# Nanobody variants against an Anaerostipes DUF4194 protein

The site on this DUF4194 domain-containing protein from Anaerostipes posed a mixed chemical problem. A binder had to cover nonpolar side chains on strands and loops while accommodating the charged and polar groups of neighbouring helices, which are costly to remove from water.

Target sequence: MMKQRDFKISPSRGLKIQETISNELIGRYRQLLMSQLYSWFDEGDGNVVYRAVTKLLKKGVFTIVPDPKDQGRELIKAAFYSQVLDKEMLAAFWALIFLRNIKANDDVALVTHYPDKGDTCAKISAFFEDSDVETQILYCKQGFENRDYAAIQFNEPDEEEYLPDRFVIIENEEQIPHIRFSNIVAYLMVEEDGTVSVASDIRKRTDNNKKVKINEASIDAENEE

Starting nanobody sequence: EVQLVESGGGLVQPGGSLTLSCAASGFTISNRINAWYRQAPGKKRELVAGIFPFGYTMYADSVKGRFTISRDNAKNSVYLQMNSLRAEDTAVYYCAAFGVGDDDDDDDKDYWGQGTLVTVSS

Structure prediction before any mutation:
Amino acid sequence: MMKQRDFKISPSRGLKIQETISNELIGRYRQLLMSQLYSWFDEGDGNVVYRAVTKLLKKGVFTIVPDPKDQGRELIKAAFYSQVLDKEMLAAFWALIFLRNIKANDDVALVTHYPDKGDTCAKISAFFEDSDVETQILYCKQGFENRDYAAIQFNEPDEEEYLPDRFVIIENEEQIPHIRFSNIVAYLMVEEDGTVSVASDIRKRTDNNKKVKINEASIDAENEE
Amino acid sequence: EVQLVESGGGLVQPGGSLTLSCAASGFTISNRINAWYRQAPGKKRELVAGIFPFGYTMYADSVKGRFTISRDNAKNSVYLQMNSLRAEDTAVYYCAAFGVGDDDDDDDKDYWGQGTLVTVSS
């Protein structure tokens, strides 16, 4: 019986832009930067995105507000969403855009939901290019590293299940020795301007035998493919 | 016939409860944003509560903690449970189901109910 694939949703290909904005993006994440919203769609679709946003605003179920810490940028959010700035989810969404640009330019099936009350980190789950392997983007707040295996709500599979590929957003490199998530592919740092970088020293050099395998297949392709 | 039909309005004492219902016919409600609005006499219509296709719910500050929106996809219906009612909740309540399709899509149409009156009075 498939466990994590039971929550797989259809790829976003074929959805209308307005439906994607309302259901897949804001309906899931409650809050995005306007720059993130435009970055999700093709560069040539800006006018269609603008019109879709305008229609949604007229319904009164979304609002646009300035970022209180940077008035040169704006947030789109579900009406009455009370968080002023959801830094962790905004960073996680930048990482999602980054990974989509590296891994595939076609379909991303979003699976994620907001964490339950017991979760201590922002989480995005996605499937790229019809992959059977779930990709998880996790934000690890400084000081919450040792709580990850006790407080983070993952469905940790047993040995015979598919392990998700995990990308962990960190606030500084000092966190890395303390992080206990399984199957980490890479550590990411996300700047306030949305710039995403890969920590270069997360790989463990091993022979091909039974030692820890470094994540050389997907994320290191950032420089080549 | 395509329509949304509200029911459950009426007269209730302060502190009382009512459940409003909104039944859709002729179209499917589950892939739309569903919302309750209210309009008191002399005031603008205001959003009270909403529910997104994936289940995210939102509430105006004035009703948070007292009102609960829910959706039953099998019955093609939306509900507003209203508890701890106050005089200022007196209004005509409207159900809406918003289209999220592009301009020339059949799913782009918005549907509104006729309204149901809620009066909270001693």
């Amino acid at each position: 019986m498939m466990k994590q694939r039971d929550f797989k949703i259809s790829p976003s290909r074929g959805l209308k832009i307005q439906e994607t904005i309302s259901n897949e993006l804001i309906g899931r994440y409650r809050q995005l930067l306007m720059s993130q919203l435009y970055s999700w769609f093709d560069e040539g679709d800006g006018n269609v995105v603008y019109r879709a946003v305008t229609k949604l605003l007229k319904k009164g179920v979304f609002t646009i507000v300035p970022d209180p810490k940077d008035q040169g940028r704006e947030l789109i959010k579900a009406a009455f969403y009370s968080q002023v700035l959801d830094k962790e989810m905004l960073a996680a969404f930048w990482a999602l855009i980054f990974l989509r640009n590296i891994k595939a330019n076609d379909d991303v099936a979003l699976v994620t939901h907001y964490p339950d009350k017991g979760d201590t980190c922002a989480k995005i789950s996605a499937f790229f290019e019809d992959s059977d392997v779930e990709t998880q983007i996790l934000y690890c707040k400084q000081g919450f590293e040792n709580r990850d295996y006790a407080a983070i709500q993952f469905n940790e599979p047993d040995e015979e299940e598919y392990l998700p590929d995990r990308f962990v957003i960190i606030e500084n490199e000092e966190q890395i020795p303390h992080i206990r998530f399984s199957n980490i592919v890479a550590y990411l740092m996300v700047e306030e301007d949305g710039t995403v970088s890969v920590a270069s020293d997360i790989r463990k050099r091993t022979d091909n035998n039974k030692k820890v395998k470094i994540n050389e297949a997907s994320i290191d392709a950032e420089n080549e493919e | 016939e395509v329509q949304l039909v509200e029911s459950g309005g009426g007269l209730v004492q302060p502190g009382g409860s009512l459940t409003l219902s909104c039944a859709a016919s002729g179209f499917t409600i589950s892939n739309r944003i569903n919302a309750w609005y209210r309009q008191a006499p002399g005031k603008k219509r205001e959003l009270v509560a909403g529910i997104f296709p994936f289940g995210y719910t939102m509430y105006a500050d004035s009703v948070k903690g007292r009102f609960t929106i829910s959706r039953d996809n099998a019955k093609n219906s939306v509900y507003l449970q209203m508890n701890s009612l106050r005089a200022e909740d007196t209004a005509v309540y409207y159900c809406a189901a918003f289209g999220v399709g592009d301009d020339d899509d059949d799913d782009d149409k918005d549907y509104w109910g006729q309204g149901t009156l809620v009066t909270v009075s001693s």

All structures and binding outcomes here came from computation, not experiment. Residues were numbered sequentially along each chain, without an antibody numbering scheme. Each variant was compared with its parent sequence, the best design up to that point.

## 1. Variant V100L/D102F

V100L/D102F seemed to hurt predicted binding. In the binder's CDR3, Leu100 kept valine's backbone hydrogen bond with target Glu19 and its packing against Glu19 and Ser22. Phe102 reached target Val48, whereas Asp102 had lacked a steady partner. These contacts did not explain the decline.

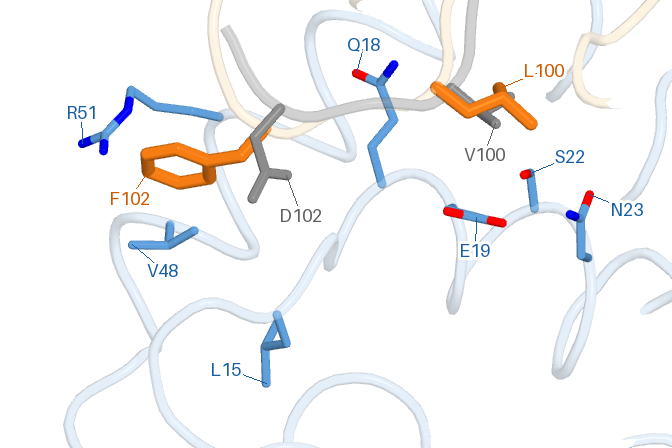
V100L/D102F near target Glu19, Ser22 and Val48, with old side chains in gray, new ones in orange and target residues in blue. Dashes in these pictures mark polar contacts in a single prediction; the description keeps to bonds found in a majority of the models.

## 2. Variant I33K/Y56R

With I33K/Y56R, predicted binding fell sharply. The parent's CDR1 Ile33 had rested against target Val61 and Phe62, and its CDR2 Tyr56 against target Arg30 and Ala78. The variant could not be placed reliably. A charge on nonpolar surface or repulsion from target Arg30 may have been responsible.

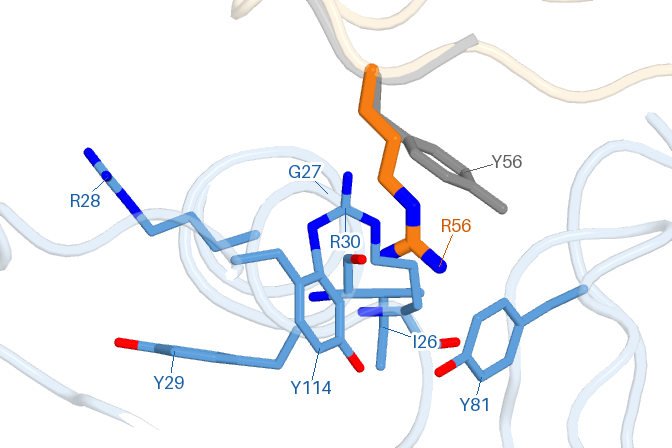
Y56R laid onto the parent's pose, near target Arg28, Arg30 and Tyr81.

## 3. Variant V100F/D102S

The binder with V100F/D102S roughly matched the parent sequence in predicted affinity and was not retained. Phe100 added packing against target Gln18 but lost the backbone hydrogen bond with Glu19, while Ser102 only grazed target Ser12 and Leu15. Binder Asp103 also lost its salt bridge to target Lys55, so gains and losses may have cancelled.

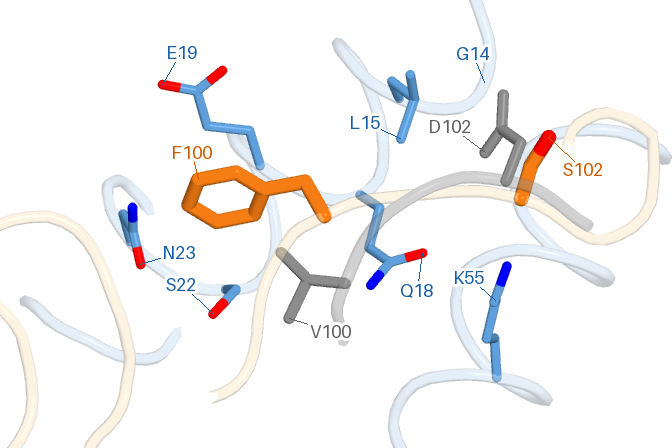
V100F/D102S with target Leu15, Gln18, Glu19 and Ser22.

## 4. Variant I33R/P53L

Applying I33R/P53L lowered expected binding greatly and left no dependable model of the complex. Binder Ile33 had covered target Val61 and Phe62, and CDR2 Pro53 had touched target Asn23. A long, charged arginine was plausibly a poor partner for the nonpolar pair, although its effect could not be separated from that of the leucine.

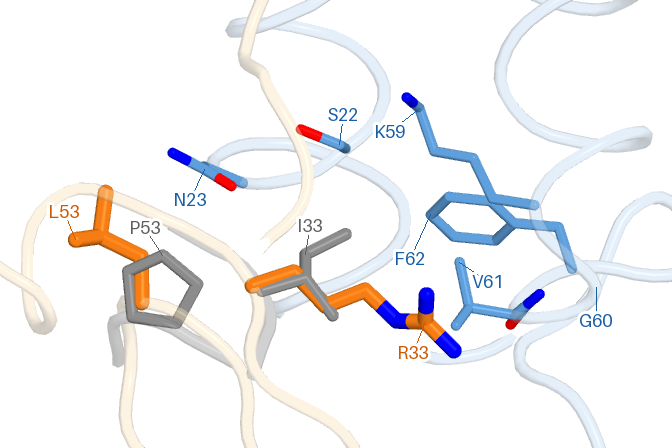
I33R/P53L laid onto the parent's pose, near target Asn23, Val61 and Phe62.

## 5. Variant Y59M/D102L

Y59M/D102L seemed not to matter for predicted binding, and the parent sequence stood. Binder position 59 in CDR2 only brushed target Phe80 with either side chain. Leu102 found new packing against target Arg51 and Ala52. Target Lys55 gained a hydrogen bond to the binder's Gly101 backbone but lost its salt bridge with binder Asp103, perhaps offsetting the additions.

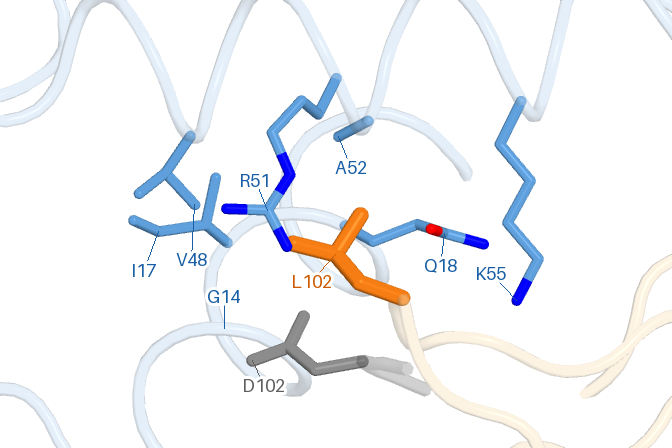
D102L with target Arg51, Ala52 and Lys55.

## 6. Variant F98Y

With F98Y, modelled binding stayed about level, and the change was not kept. Tyr98 in CDR3 preserved the packing against target Lys59 and Val61 and added a hydrogen bond to the Lys59 backbone. Binder Asn31 and Asp102 also gained hydrogen bonds. Such bonds replace others made with water, which may explain the lack of benefit.

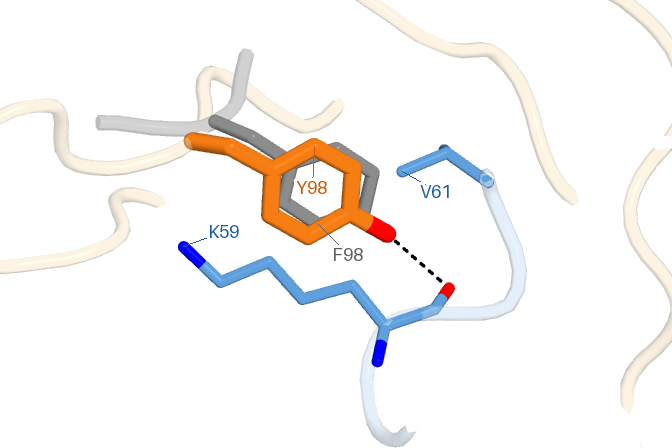
F98Y beside target Lys59 and Val61.

## 7. Variant D102W/D103L

The binder with D102W/D103L was predicted to underperform the parent sequence. Its Asp103 had formed salt bridges with target Arg51 and Lys55, whereas Leu103 found no lasting partner and Trp102 scarcely reached target Leu15. The lost charge pairing probably outweighed new packing between binder Met58 and target Phe80.

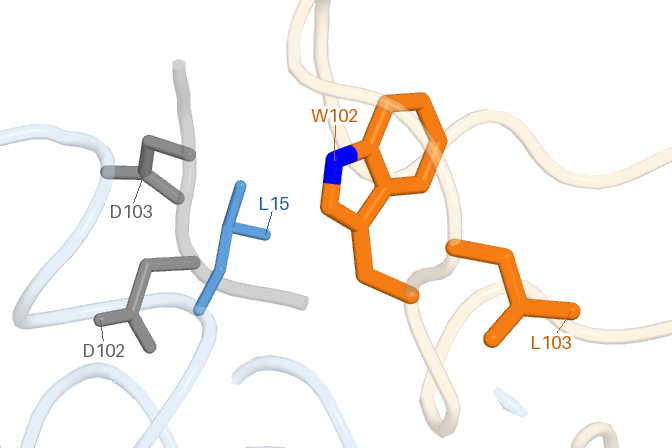
D102W/D103L near target Leu15, with the parent laid onto the variant's pose.

## 8. Variant G99S

When G99S was applied, predicted binding dropped steeply. The backbone of CDR3 Gly99 had hydrogen-bonded to target Gln18, but the serine variant had no reliable binding geometry. Glycine adopts backbone angles that are unfavourable for other residues, and the loop may have depended on that freedom.

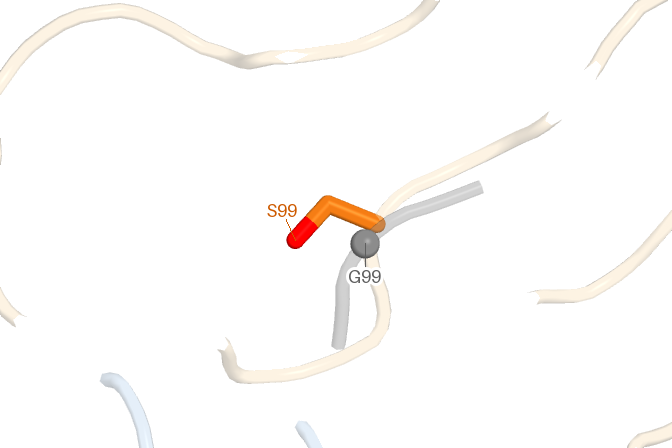
G99S, with no target residue close enough to be drawn.

## 9. Variant I33E/D108E

I33E/D108E appeared to hurt predicted binding severely, and no trustworthy complex emerged. In the parent, Ile33 had contacted target Val61 and Phe62, and CDR3 Asp108 had paired with target Lys55. Because D108E preserved the charge, the new carboxylate at position 33 was the likelier cause, though it was not tested alone.

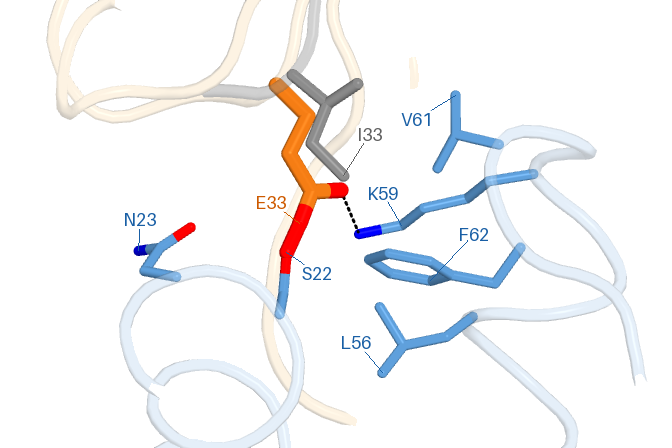
I33E with target Lys59, Val61 and Phe62.

## 10. Variant P53V/F54N

With P53V/F54N, computed binding went up, and this variant became the parent sequence. In CDR2, Val53 touched target Asn23 as proline had. Asn54 traded phenylalanine's packing against target Asn23, Glu24 and Arg28 for a hydrogen bond to the Gly27 backbone. The backbone of binder Val100 also gained a bond to target Gln18. Either the polar contacts or release from proline's rigidity could have helped.

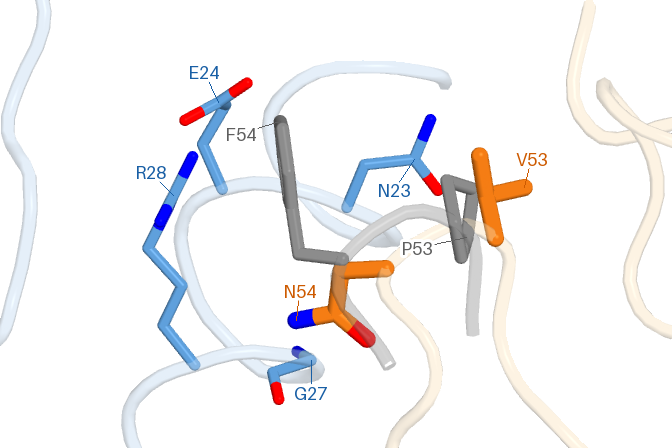
P53V/F54N with target Asn23, Glu24, Gly27 and Arg28.

## 11. Variant V100Y

The binder with V100Y about equalled the new parent sequence in predicted affinity and was set aside. Tyr100 kept valine's contacts, adding packing against target Gln18 and a hydrogen bond to target Asn23. Binder Asp108, however, lost its salt bridge with target Lys55. The position apparently had room for a ring without profiting from one.

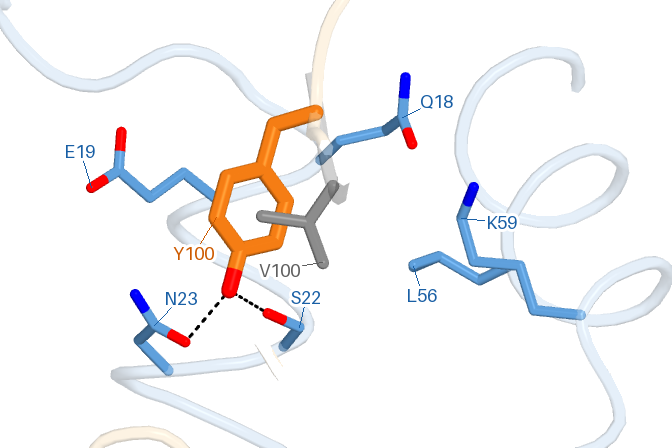
V100Y with target Gln18, Glu19, Ser22 and Asn23.

## 12. Variant Y59D/G101V

Introducing Y59D/G101V greatly reduced expected binding. Asp59, like tyrosine, hardly met target Phe80. Val101 lay against target Leu15 in place of glycine's backbone hydrogen bond to Gln18. Binder Val100 lost its packing with target Ser22, and binder Asp103 and Asp108 both lost salt bridges to target Lys55. This suggested a disturbed CDR3, although Asp59 may also have contributed.

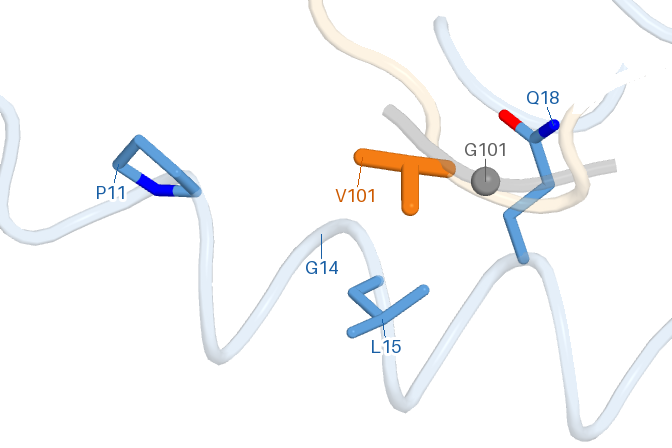
G101V with target Gly14, Leu15 and Gln18.

## 13. Variant G101D

G101D seemed to weaken modelled binding. Asp101 gave up glycine's hydrogen bond to target Gln18 and only skimmed target Lys3 and Leu15. The binder shifted, gaining some packing elsewhere but losing backbone hydrogen bonds from its Gly99 and Val100 to target Lys59 and Gln18, respectively. As with valine, a side chain here may have kept the loop from seating closely.

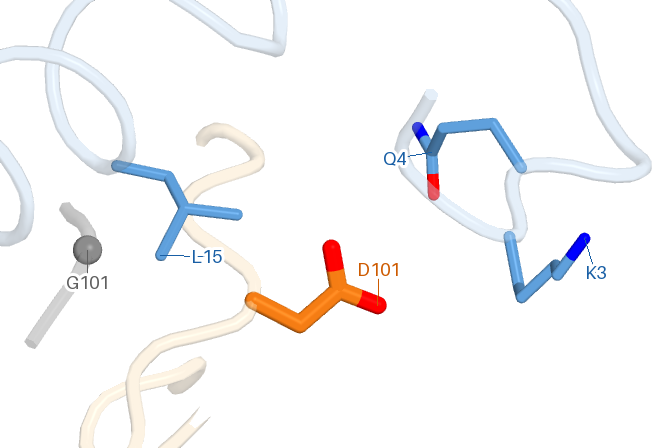
G101D near target Lys3, Gln4 and Leu15, with the parent laid onto the variant's pose.

## 14. Variant F98L

With F98L, predicted binding rose, and the change was carried forward. Leu98 contacted target Lys59 and Val61 just as phenylalanine had. Binder Asp102 now settled against target Lys16 and Ile17 and hydrogen-bonded to the Ile17 backbone, while binder Asp103 lost its salt bridge to target Lys55. The smaller nonpolar side chain may have let the rest of CDR3 fit better.

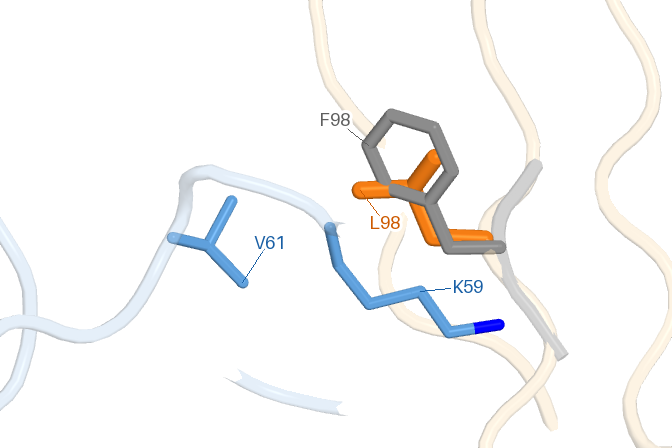
F98L beside target Lys59 and Val61.

## 15. Variant F52Y/N54F

The binder with F52Y/N54F was predicted to outbind the parent sequence and replaced it. CDR2 Phe52 had lain against target Gly27, Phe62 and Ala78. Tyr52 covered target Val61, Phe62 and Ala78 and hydrogen-bonded to the backbones of Val61 and Ala79. The restored Phe54 exchanged the bond to target Gly27 for packing against Asn23, Glu24 and Arg28, and binder Leu98 lost contact with target Lys59. Tyrosine's hydroxyl plausibly satisfied backbone groups within the nonpolar patch, but neither change was isolated.

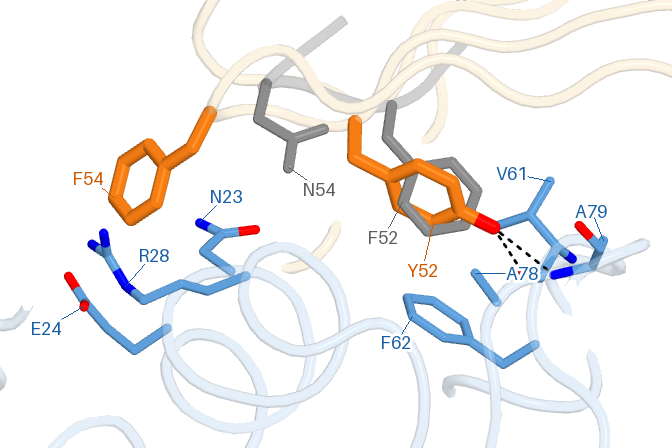
F52Y/N54F with target Asn23, Arg28, Val61, Phe62 and Ala79.

## 16. Variant Y52T

When Y52T was applied, expected binding fell far below that of the parent sequence. Thr52 made only a glancing contact with target Gly27, losing tyrosine's packing and hydrogen bonds. Binder Leu47 and Met58 also lost contact with target Val61 and Phe80, respectively. Threonine offered a hydroxyl but was apparently too short to deliver it or to fill the space.

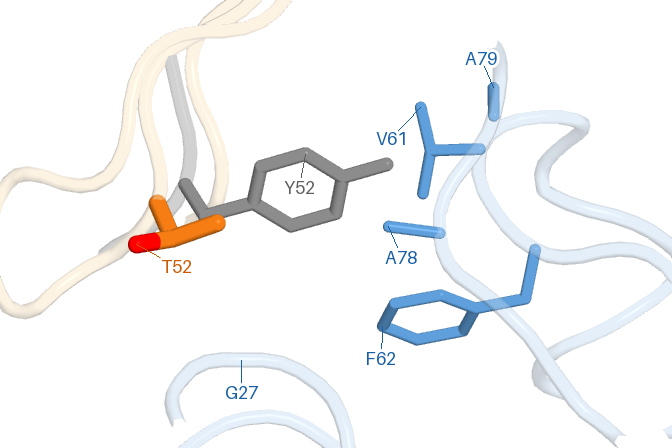
Y52T with target Gly27, Val61, Phe62, Ala78 and Ala79.

## The final design and the preferences of the site

Variant 15 ranked best overall. It differed from the start by F52Y/P53V/F98L and was predicted to bind far better, with a confidently modelled interface.

Final sequence: EVQLVESGGGLVQPGGSLTLSCAASGFTISNRINAWYRQAPGKKRELVAGIYVFGYTMYADSVKGRFTISRDNAKNSVYLQMNSLRAEDTAVYYCAALGVGDDDDDDDKDYWGQGTLVTVSS

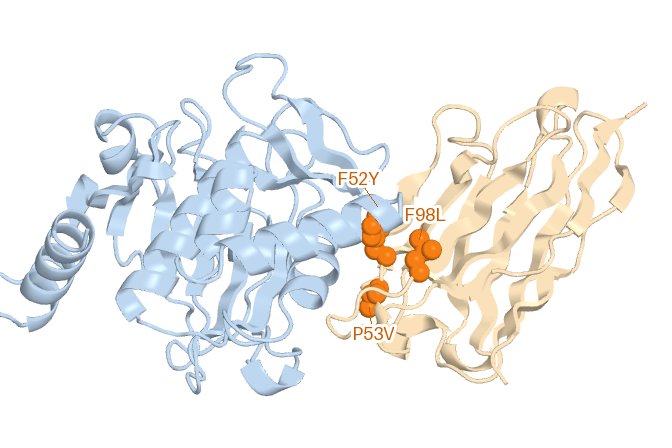
The final complex, with the target in pale blue, the binder in pale orange and side chains that differ from the start as orange spheres.

The predictions favoured nonpolar cover for target Val61, Phe62, Ala78 and Phe80, supplied by binder Ile33, Leu47, Tyr52, Tyr56, Met58, Ala60 and Leu98. The best design had a ring with a hydroxyl at binder position 52, and leucine was preferred to an aromatic residue at 98. Val53 and Phe54 met the helix around target Asn23, although asparagine at 54 also featured in an improved variant.

In CDR3, the predictions favoured glycines at 99 and 101, backbone hydrogen bonds to target Gln18 and Glu19, and aspartates facing target Lys55 and Lys59, finally at binder positions 104, 108 and 110. Variants with larger side chains at 100 or 102 brought no gain. The changes to avoid were replacing either glycine, shortening Tyr52 to threonine and, judging only from paired changes, placing a charge at 33 or making both 102 and 103 hydrophobic.